# Substitutions in a minibinder against a Micromonosporaceae Tat pathway signal sequence domain protein

The site on this Tat pathway signal sequence domain protein from Micromonosporaceae posed a mixed chemical problem. Its strands and loops placed valines, prolines and aromatic rings beside polar and charged groups, so a binder had to cover nonpolar surface without leaving hydrogen-bonding groups unpaired.

Target sequence: MTIDLSGPPPSGPPGFSRRHLLVSAACGLAGGVAGTWAVIRFRVPGPPDVDAATVAAVEAARVTERFVDLPTPGPSATVIVGRSGRCTVTVGATIVYGSSTDDVLSQGGAVAFELTGANARPPSLAGAGRSFLSVSGVEHPYTVTQSFTATTVIDGLRPGRTTFTAKYRADGNAPVPVFFSHRTIHVSTLGSR

Starting binder, 63 residues with two helices facing the site: MSEKEKKEALDELKEIHEEIMDILEALVRKNQDDSERANELFLAIMVVGRDYQKAKKKIEKAS

Predicted complex (target, then binder):
Amino acid sequence: MTIDLSGPPPSGPPGFSRRHLLVSAACGLAGGVAGTWAVIRFRVPGPPDVDAATVAAVEAARVTERFVDLPTPGPSATVIVGRSGRCTVTVGATIVYGSSTDDVLSQGGAVAFELTGANARPPSLAGAGRSFLSVSGVEHPYTVTQSFTATTVIDGLRPGRTTFTAKYRADGNAPVPVFFSHRTIHVSTLGSR
Amino acid sequence: MSEKEKKEALDELKEIHEEIMDILEALVRKNQDDSERANELFLAIMVVGRDYQKAKKKIEKAS
Repeated sequence: MTIDLSGPPPSGPPGFSRRHLLVSAACGLAGGVAGTWAVIRFRVPGPPDVDAATVAAVEAARVTERFVDLPTPGPSATVIVGRSGRCTVTVGATIVYGSSTDDVLSQGGAVAFELTGANARPPSLAGAGRSFLSVSGVEHPYTVTQSFTATTVIDGLRPGRTTFTAKYRADGNAPVPVFFSHRTIHVSTLGSR
Repeated sequence: MSEKEKKEALDELKEIHEEIMDILEALVRKNQDDSERANELFLAIMVVGRDYQKAKKKIEKAS
């Protein structure tokens, strides 16, 4: 028990055998490994404070009054909203659109986000990103290719698991689709509270 | 041209235009990894859109 700096190990009474020491050490080692494994297993983190997603595929959008899914829905991000009730949301995409006319012609698109789960909110223009042009007298057809993002702070959220899903809309009066690609969403909670 | 005839012509023009756009959209999706080809297709879509607008105006202005 105390440090013994010299001499052979003492001969103990019956029952202090090498086998008892090995079994005790194995049980201790096995218990230590099992306990470490259990801690690791039970510490699997839930949804992060930050989440992000991207959809790369090029998809066409038509003019609609509402923000809608494209043929492939998303992207979406899920976080646990904390007690602050605040998140930063960034949406973005690469957009291709264009126009030609001797009249006024306008075209573009917008990205917003919908909340589901602990917080339910429809997509809205607040926090929406937009790329849009109105043109007239453009004799030759042309295209616009632009990557854009929009960042907003959303507040007044209830604590809890909330999913943010990007939704899309083509705007204007052009008779051709708008194309979105590399569609992105990034959500982070503000504060641990 | 009567208002009924204008409406029927505009509806037919729109139907044809939408069929052409469906084809061109599918070609964009198929060629999305070839940026030169995709850009050519985008421009072709805008040309078709221009020609649709011109045809639509002619029908709307018909007497």

All structures and binding effects described here were computed, and none was measured experimentally. Each mutant was made from, and compared with, the working design, meaning the best sequence up to that point.

(1) F42L replaced a helix 2 phenylalanine that rested on target V96 and F179. The mutant was predicted to be a looser partner, and F42 stayed. Leucine reached the same two residues, but probably filled the space less fully than the ring.

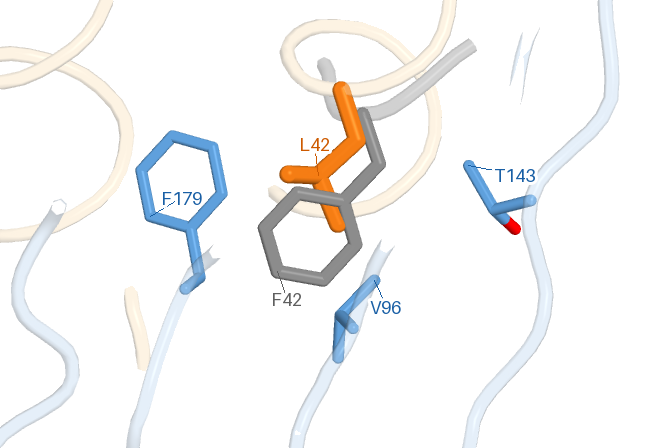
F42L beside target V96, T143 and F179, with the old side chain gray, the new one orange and target residues blue. These views use one predicted model apiece and draw its polar contacts as dashes; some don't hold up in repeat predictions, and the text doesn't count them.

(2) M46Q changed a helix 2 methionine lying against target Y97, G98, T143 and V176. The modelled interface improved, and the mutant became the working design. Glutamine hydrogen-bonded to target Q107 and the S99 backbone, suggesting that its amide satisfied polar groups that methionine could not.

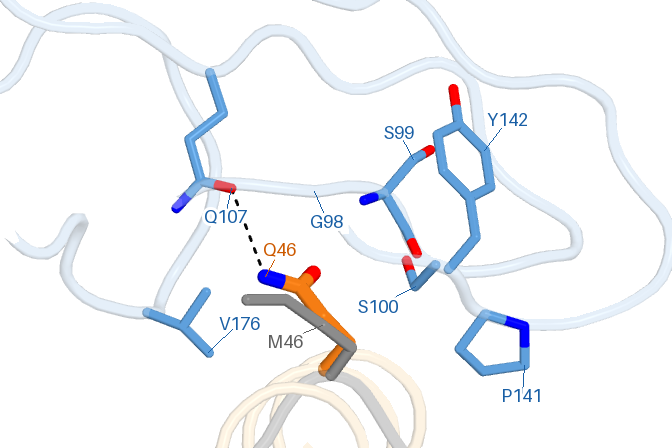
M46Q among target G98, S99, S100 and Q107.

(3) R29V replaced a helix 1 arginine that only grazed target V58 and E59. The mutant was expected to bind far less tightly and was dropped. Valine still brushed V58, so the contacts did not explain the loss. Its low helix propensity, or the removal of positive charge near E59, may have contributed.

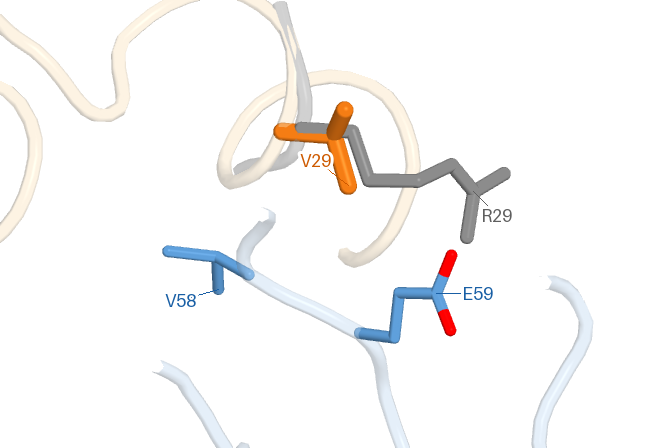
R29V near target V58 and E59.

(4) Q46F put an aromatic ring in place of the glutamine bonded to target S99 and Q107. Predicted binding weakened, and Q46 was retained. Phenylalanine covered a broad patch including target V96, Y97, V176 and F179, but this apparently did not repay the lost amide bonds. Binder H17 and D22 also lost polar contacts.

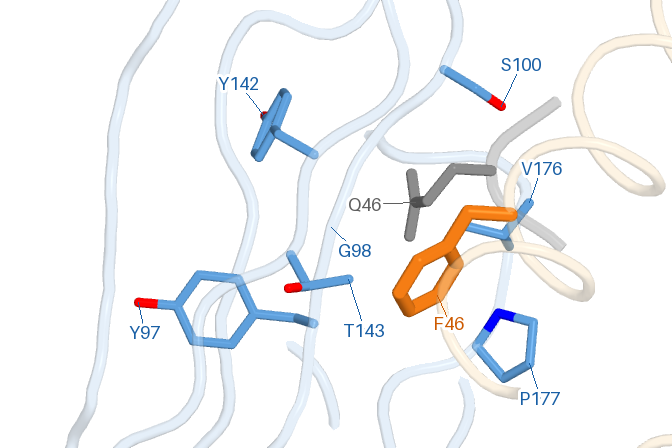
Q46F among target Y97, G98, T143 and V176.

(5) V28L enlarged a helix 1 valine seated against target F179. The computed interface was much worse, and V28 stayed. Leucine additionally reached target V58, but binder H17, M21 and D22 lost their respective contacts with target P175, V176 and R62. The extra bulk may have displaced helix 1.

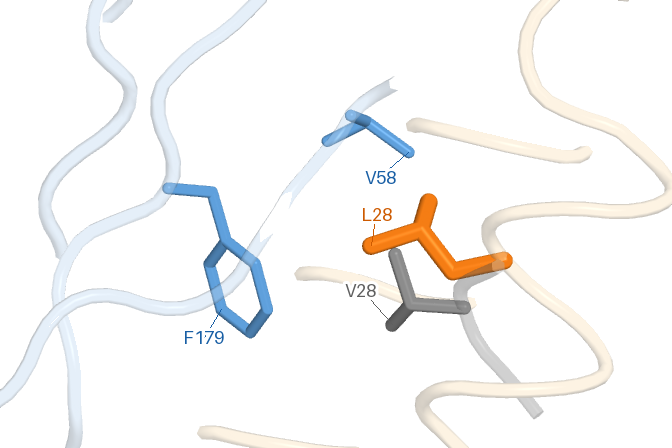
V28L beside target V58 and F179.

(6) I45M+R50P altered two helix 2 residues, an isoleucine touching target V176 and F179 and an arginine lying on target S100. The mutant was expected to bind far more weakly and was discarded. It could not be placed reliably on the target. Proline plausibly disrupted the helix, although neither substitution was tested alone.

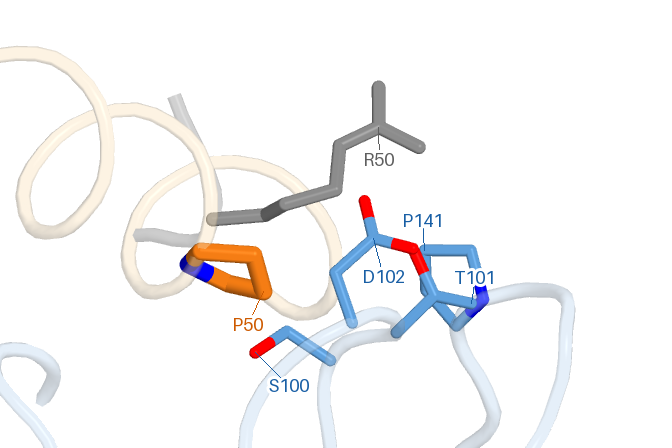
R50P, laid onto the earlier design's pose, near target S100, T101, D102 and P141.

(7) R50Y changed only the arginine next to target S100. The prediction was for a looser complex, so R50 remained. Tyrosine touched both S100 and T101, but a flexible, positive side chain may have better suited this target loop, which also carried D102 and D103.

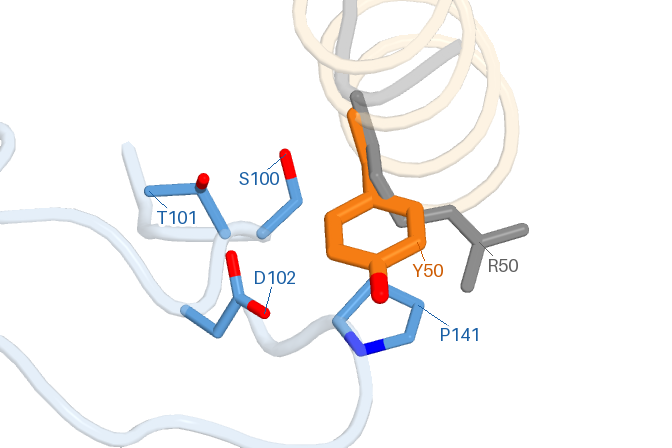
R50Y near target S100, T101, D102 and P141.

(8) M21I exchanged a helix 1 methionine in contact with target V176. The modelled interface was better, and I21 was carried forward. Isoleucine met target P177 as well as V176, and its compact, branched shape probably fitted this nonpolar stretch with less loss of flexibility.

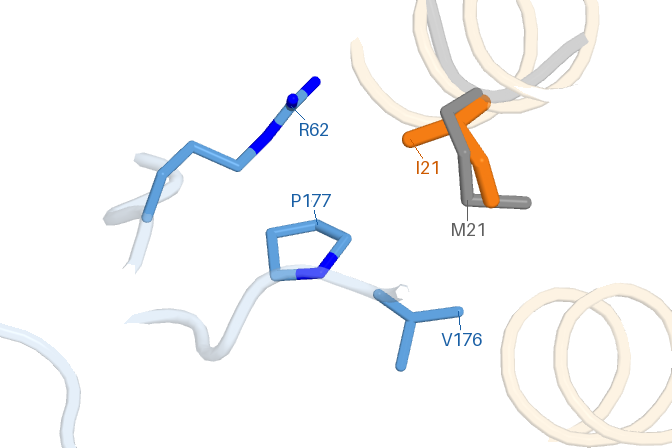
M21I near target R62, V176 and P177, with the old binder laid onto the new pose.

(9) G49Y added a large side chain to a helix 2 glycine that lightly touched target S100, P175 and V176. The mutant was expected to bind much less tightly and was not kept. No dependable bound arrangement emerged, consistent with too little room for a ring where the helix approached the target.

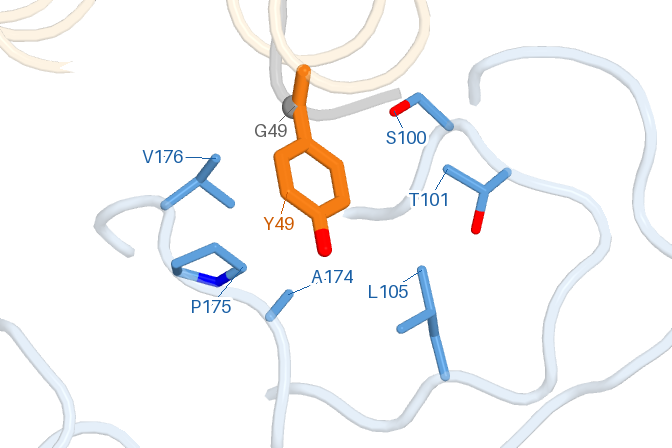
G49Y among target S100, T101, P175 and V176.

(10) Q53K replaced a helix 2 glutamine resting on target P175. Predicted binding was essentially unchanged, and Q53 stayed. Lysine kept that contact and formed a salt bridge with target D103, whose benefit may have been offset by the cost of removing water from the charges.

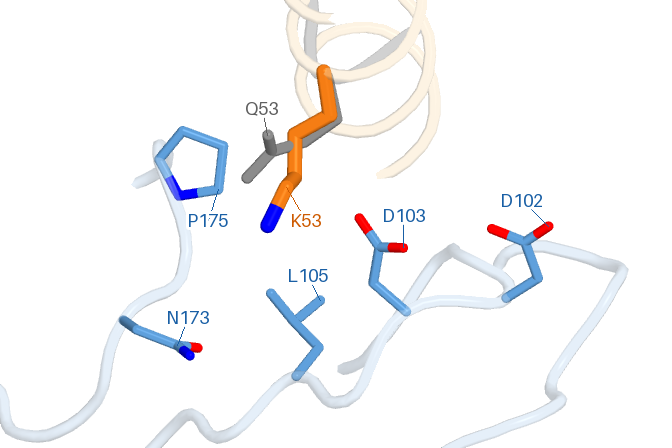
Q53K near target D102, D103 and P175.

(11) Q46M restored the original methionine where glutamine bonded to target Q107 and the S99 backbone. The computed interface deteriorated, and Q46 was kept. Methionine touched target G98, S99, P141 and V176 without either hydrogen bond, again pointing to a polar preference here.

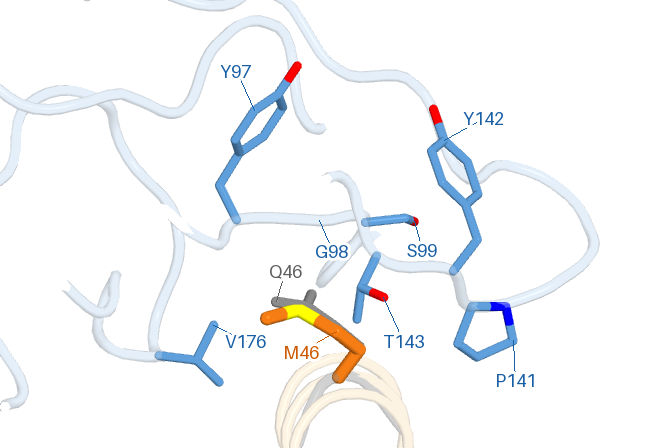
Q46M among target G98, S99, P141 and V176.

(12) G49M+K57E changed the glycine close to target P175 and V176 and reversed the charge of a helix 2 lysine paired with target D102. Far weaker binding was expected, and neither substitution was retained. The mutant had no trustworthy placement on the target. Crowding at binder position 49 would agree with G49Y, but repulsion from the acidic loop could also have contributed.

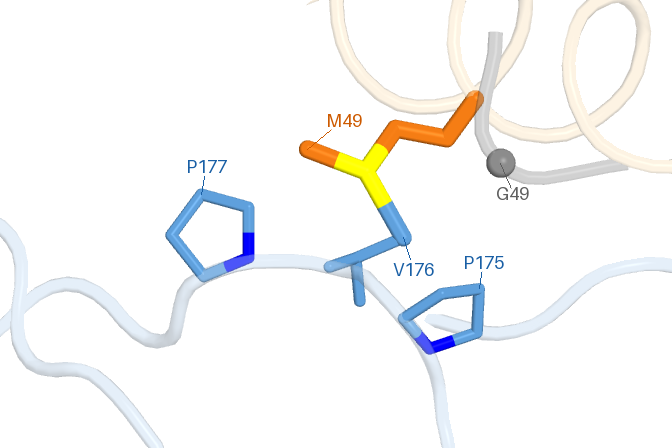
G49M beside target P175, V176 and P177.

(13) K14W+A38L replaced one residue in each helix, neither in steady contact with the target. The mutant was predicted to be a tighter partner and became the working design. W14 only skimmed target P175, as L38 did target V58. Elsewhere, binder E18 gained a salt bridge to target R62, and binder V28 and Q32 gained contacts while I21 and E25 lost some. The benefit may have been indirect, and it could not be assigned to either substitution.

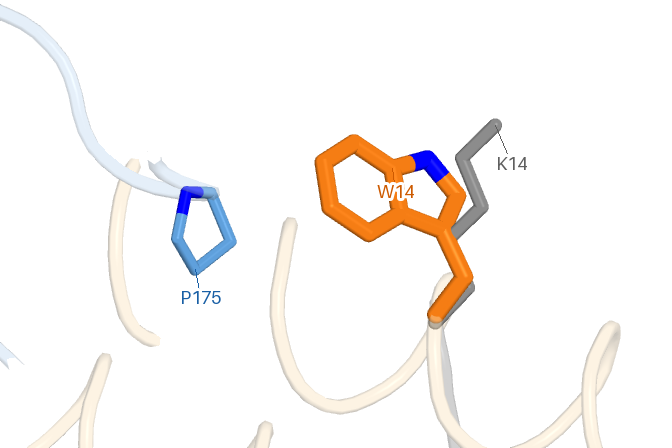
K14W near target P175.

(14) E25I+Q46R replaced a helix 1 glutamate that touched target A60 and P177 and paired with R62, together with the glutamine now bonded to target Q107 and the S100 backbone. The modelled interface was about as good, and the working design stood. Isoleucine traded the salt bridge for contact with target F179, while arginine bonded to target Q107 and the P177 backbone. Keeping the Q107 bond may explain the tolerance, though opposing effects could have cancelled.

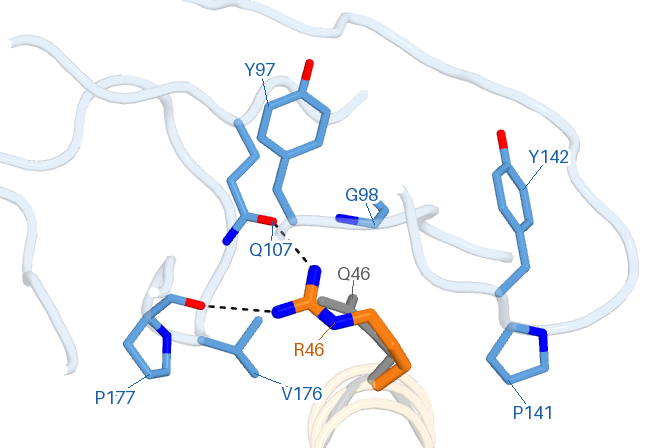
Q46R among target Y97, G98, Q107 and P177.

(15) Q53L placed leucine where glutamine now met target T101 and P175. The mutant was expected to bind about as well and was not adopted. Leucine retained the P175 contact, as lysine had, suggesting that reaching this proline did not require a particular polarity.

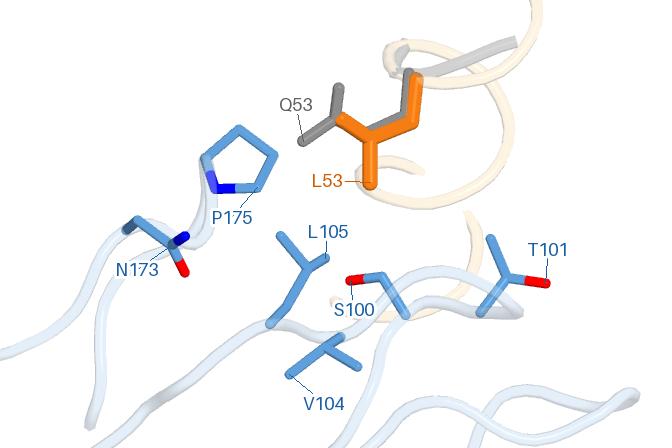
Q53L near target T101, N173 and P175.

(16) L43I moved the branch point of a helix 2 leucine covering target P141, Y142 and T143. Predicted affinity stayed about level, and L43 remained. Isoleucine covered the same residues, so this patch appeared to accept either shape.

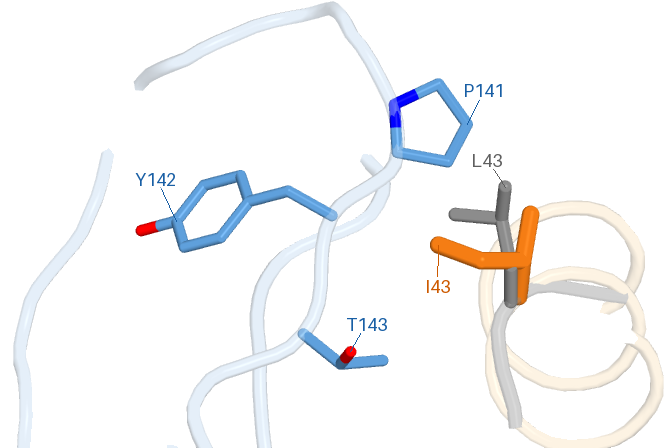
L43I against target P141, Y142 and T143.

(17) Q32M replaced a glutamine in the binder's loop that touched target A57 and V58 and hydrogen-bonded to the V58 backbone. The computed interface was far worse, and Q32 was retained. Methionine still touched V58, but the bond was gone and the binder shifted on the target. The amide probably anchored this end of the interface.

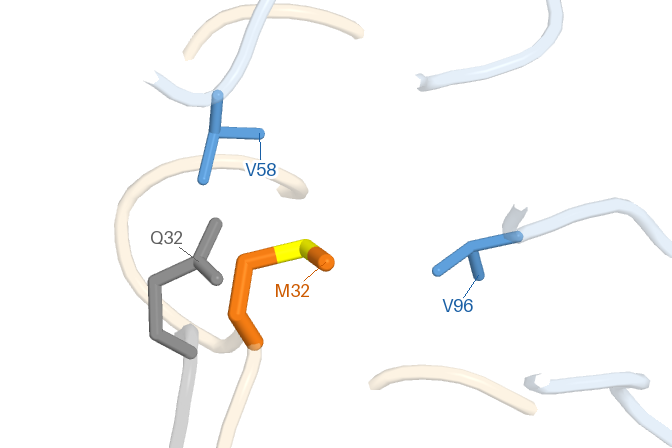
Q32M near target V58 and V96, with the old binder laid onto the new pose.

(18) E25L changed only the glutamate paired with target R62. The mutant was expected to bind about as tightly as the working design, which was kept. Like isoleucine, leucine contacted target A60, P177 and F179. Added nonpolar contact may have compensated for the salt bridge, particularly with binder E18 and D22 still engaging R62.

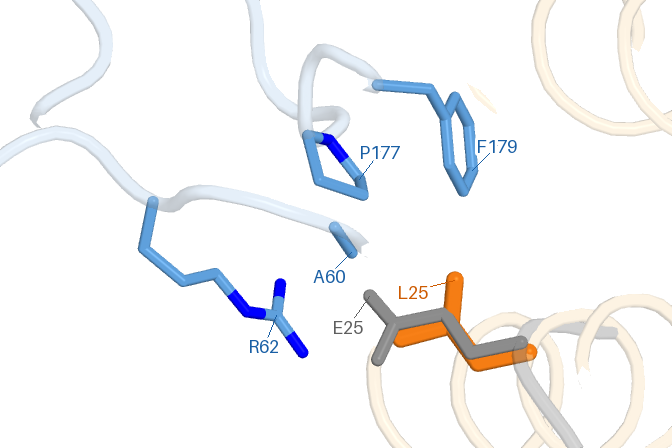
E25L among target A60, R62, P177 and F179.

The best design carried K14W+M21I+A38L+M46Q and was predicted to bind far better than the starting binder, with a confidently modelled interface.

Final sequence: MSEKEKKEALDELWEIHEEIIDILEALVRKNQDDSERLNELFLAIQVVGRDYQKAKKKIEKAS

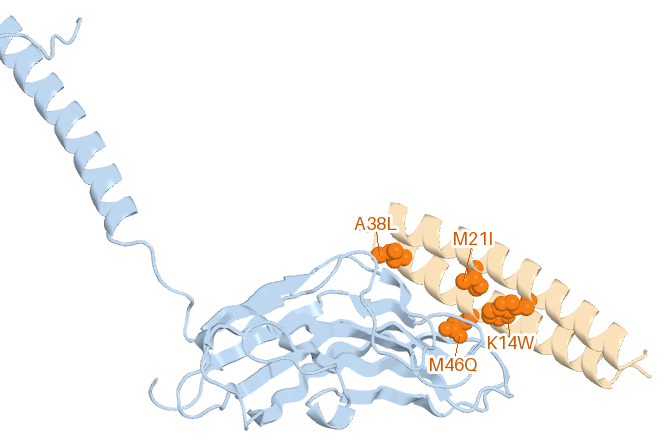
The final complex, with the target pale blue, the binder pale orange and side chains that differ from the start as orange spheres.

Overall, the predictions favored a closely fitted nonpolar core with specific polar anchors. Binder I21, V28, F42 and I45 covered target V58, V96, V176, P177 and F179, with branching preferred at 21, small size at 28 and an aromatic ring at 42. The anchors were binder Q32, bonded to the target V58 backbone, and a side chain at 46 able to hydrogen-bond with target Q107. Binder E18, D22 and E25 complemented target R62, binder K57 faced the acidic loop, and W14 and L38 were favored as a pair at the margins. The binder tolerated leucine at 25, isoleucine at 43, and lysine or leucine at 53.

The predictions disfavored added bulk at binder positions 28 and 49, nonpolar replacements at 32 and 46, valine in place of R29 and tyrosine in place of R50. Proline at 50 and glutamate at 57 remained suspect, although each appeared only in a double mutant.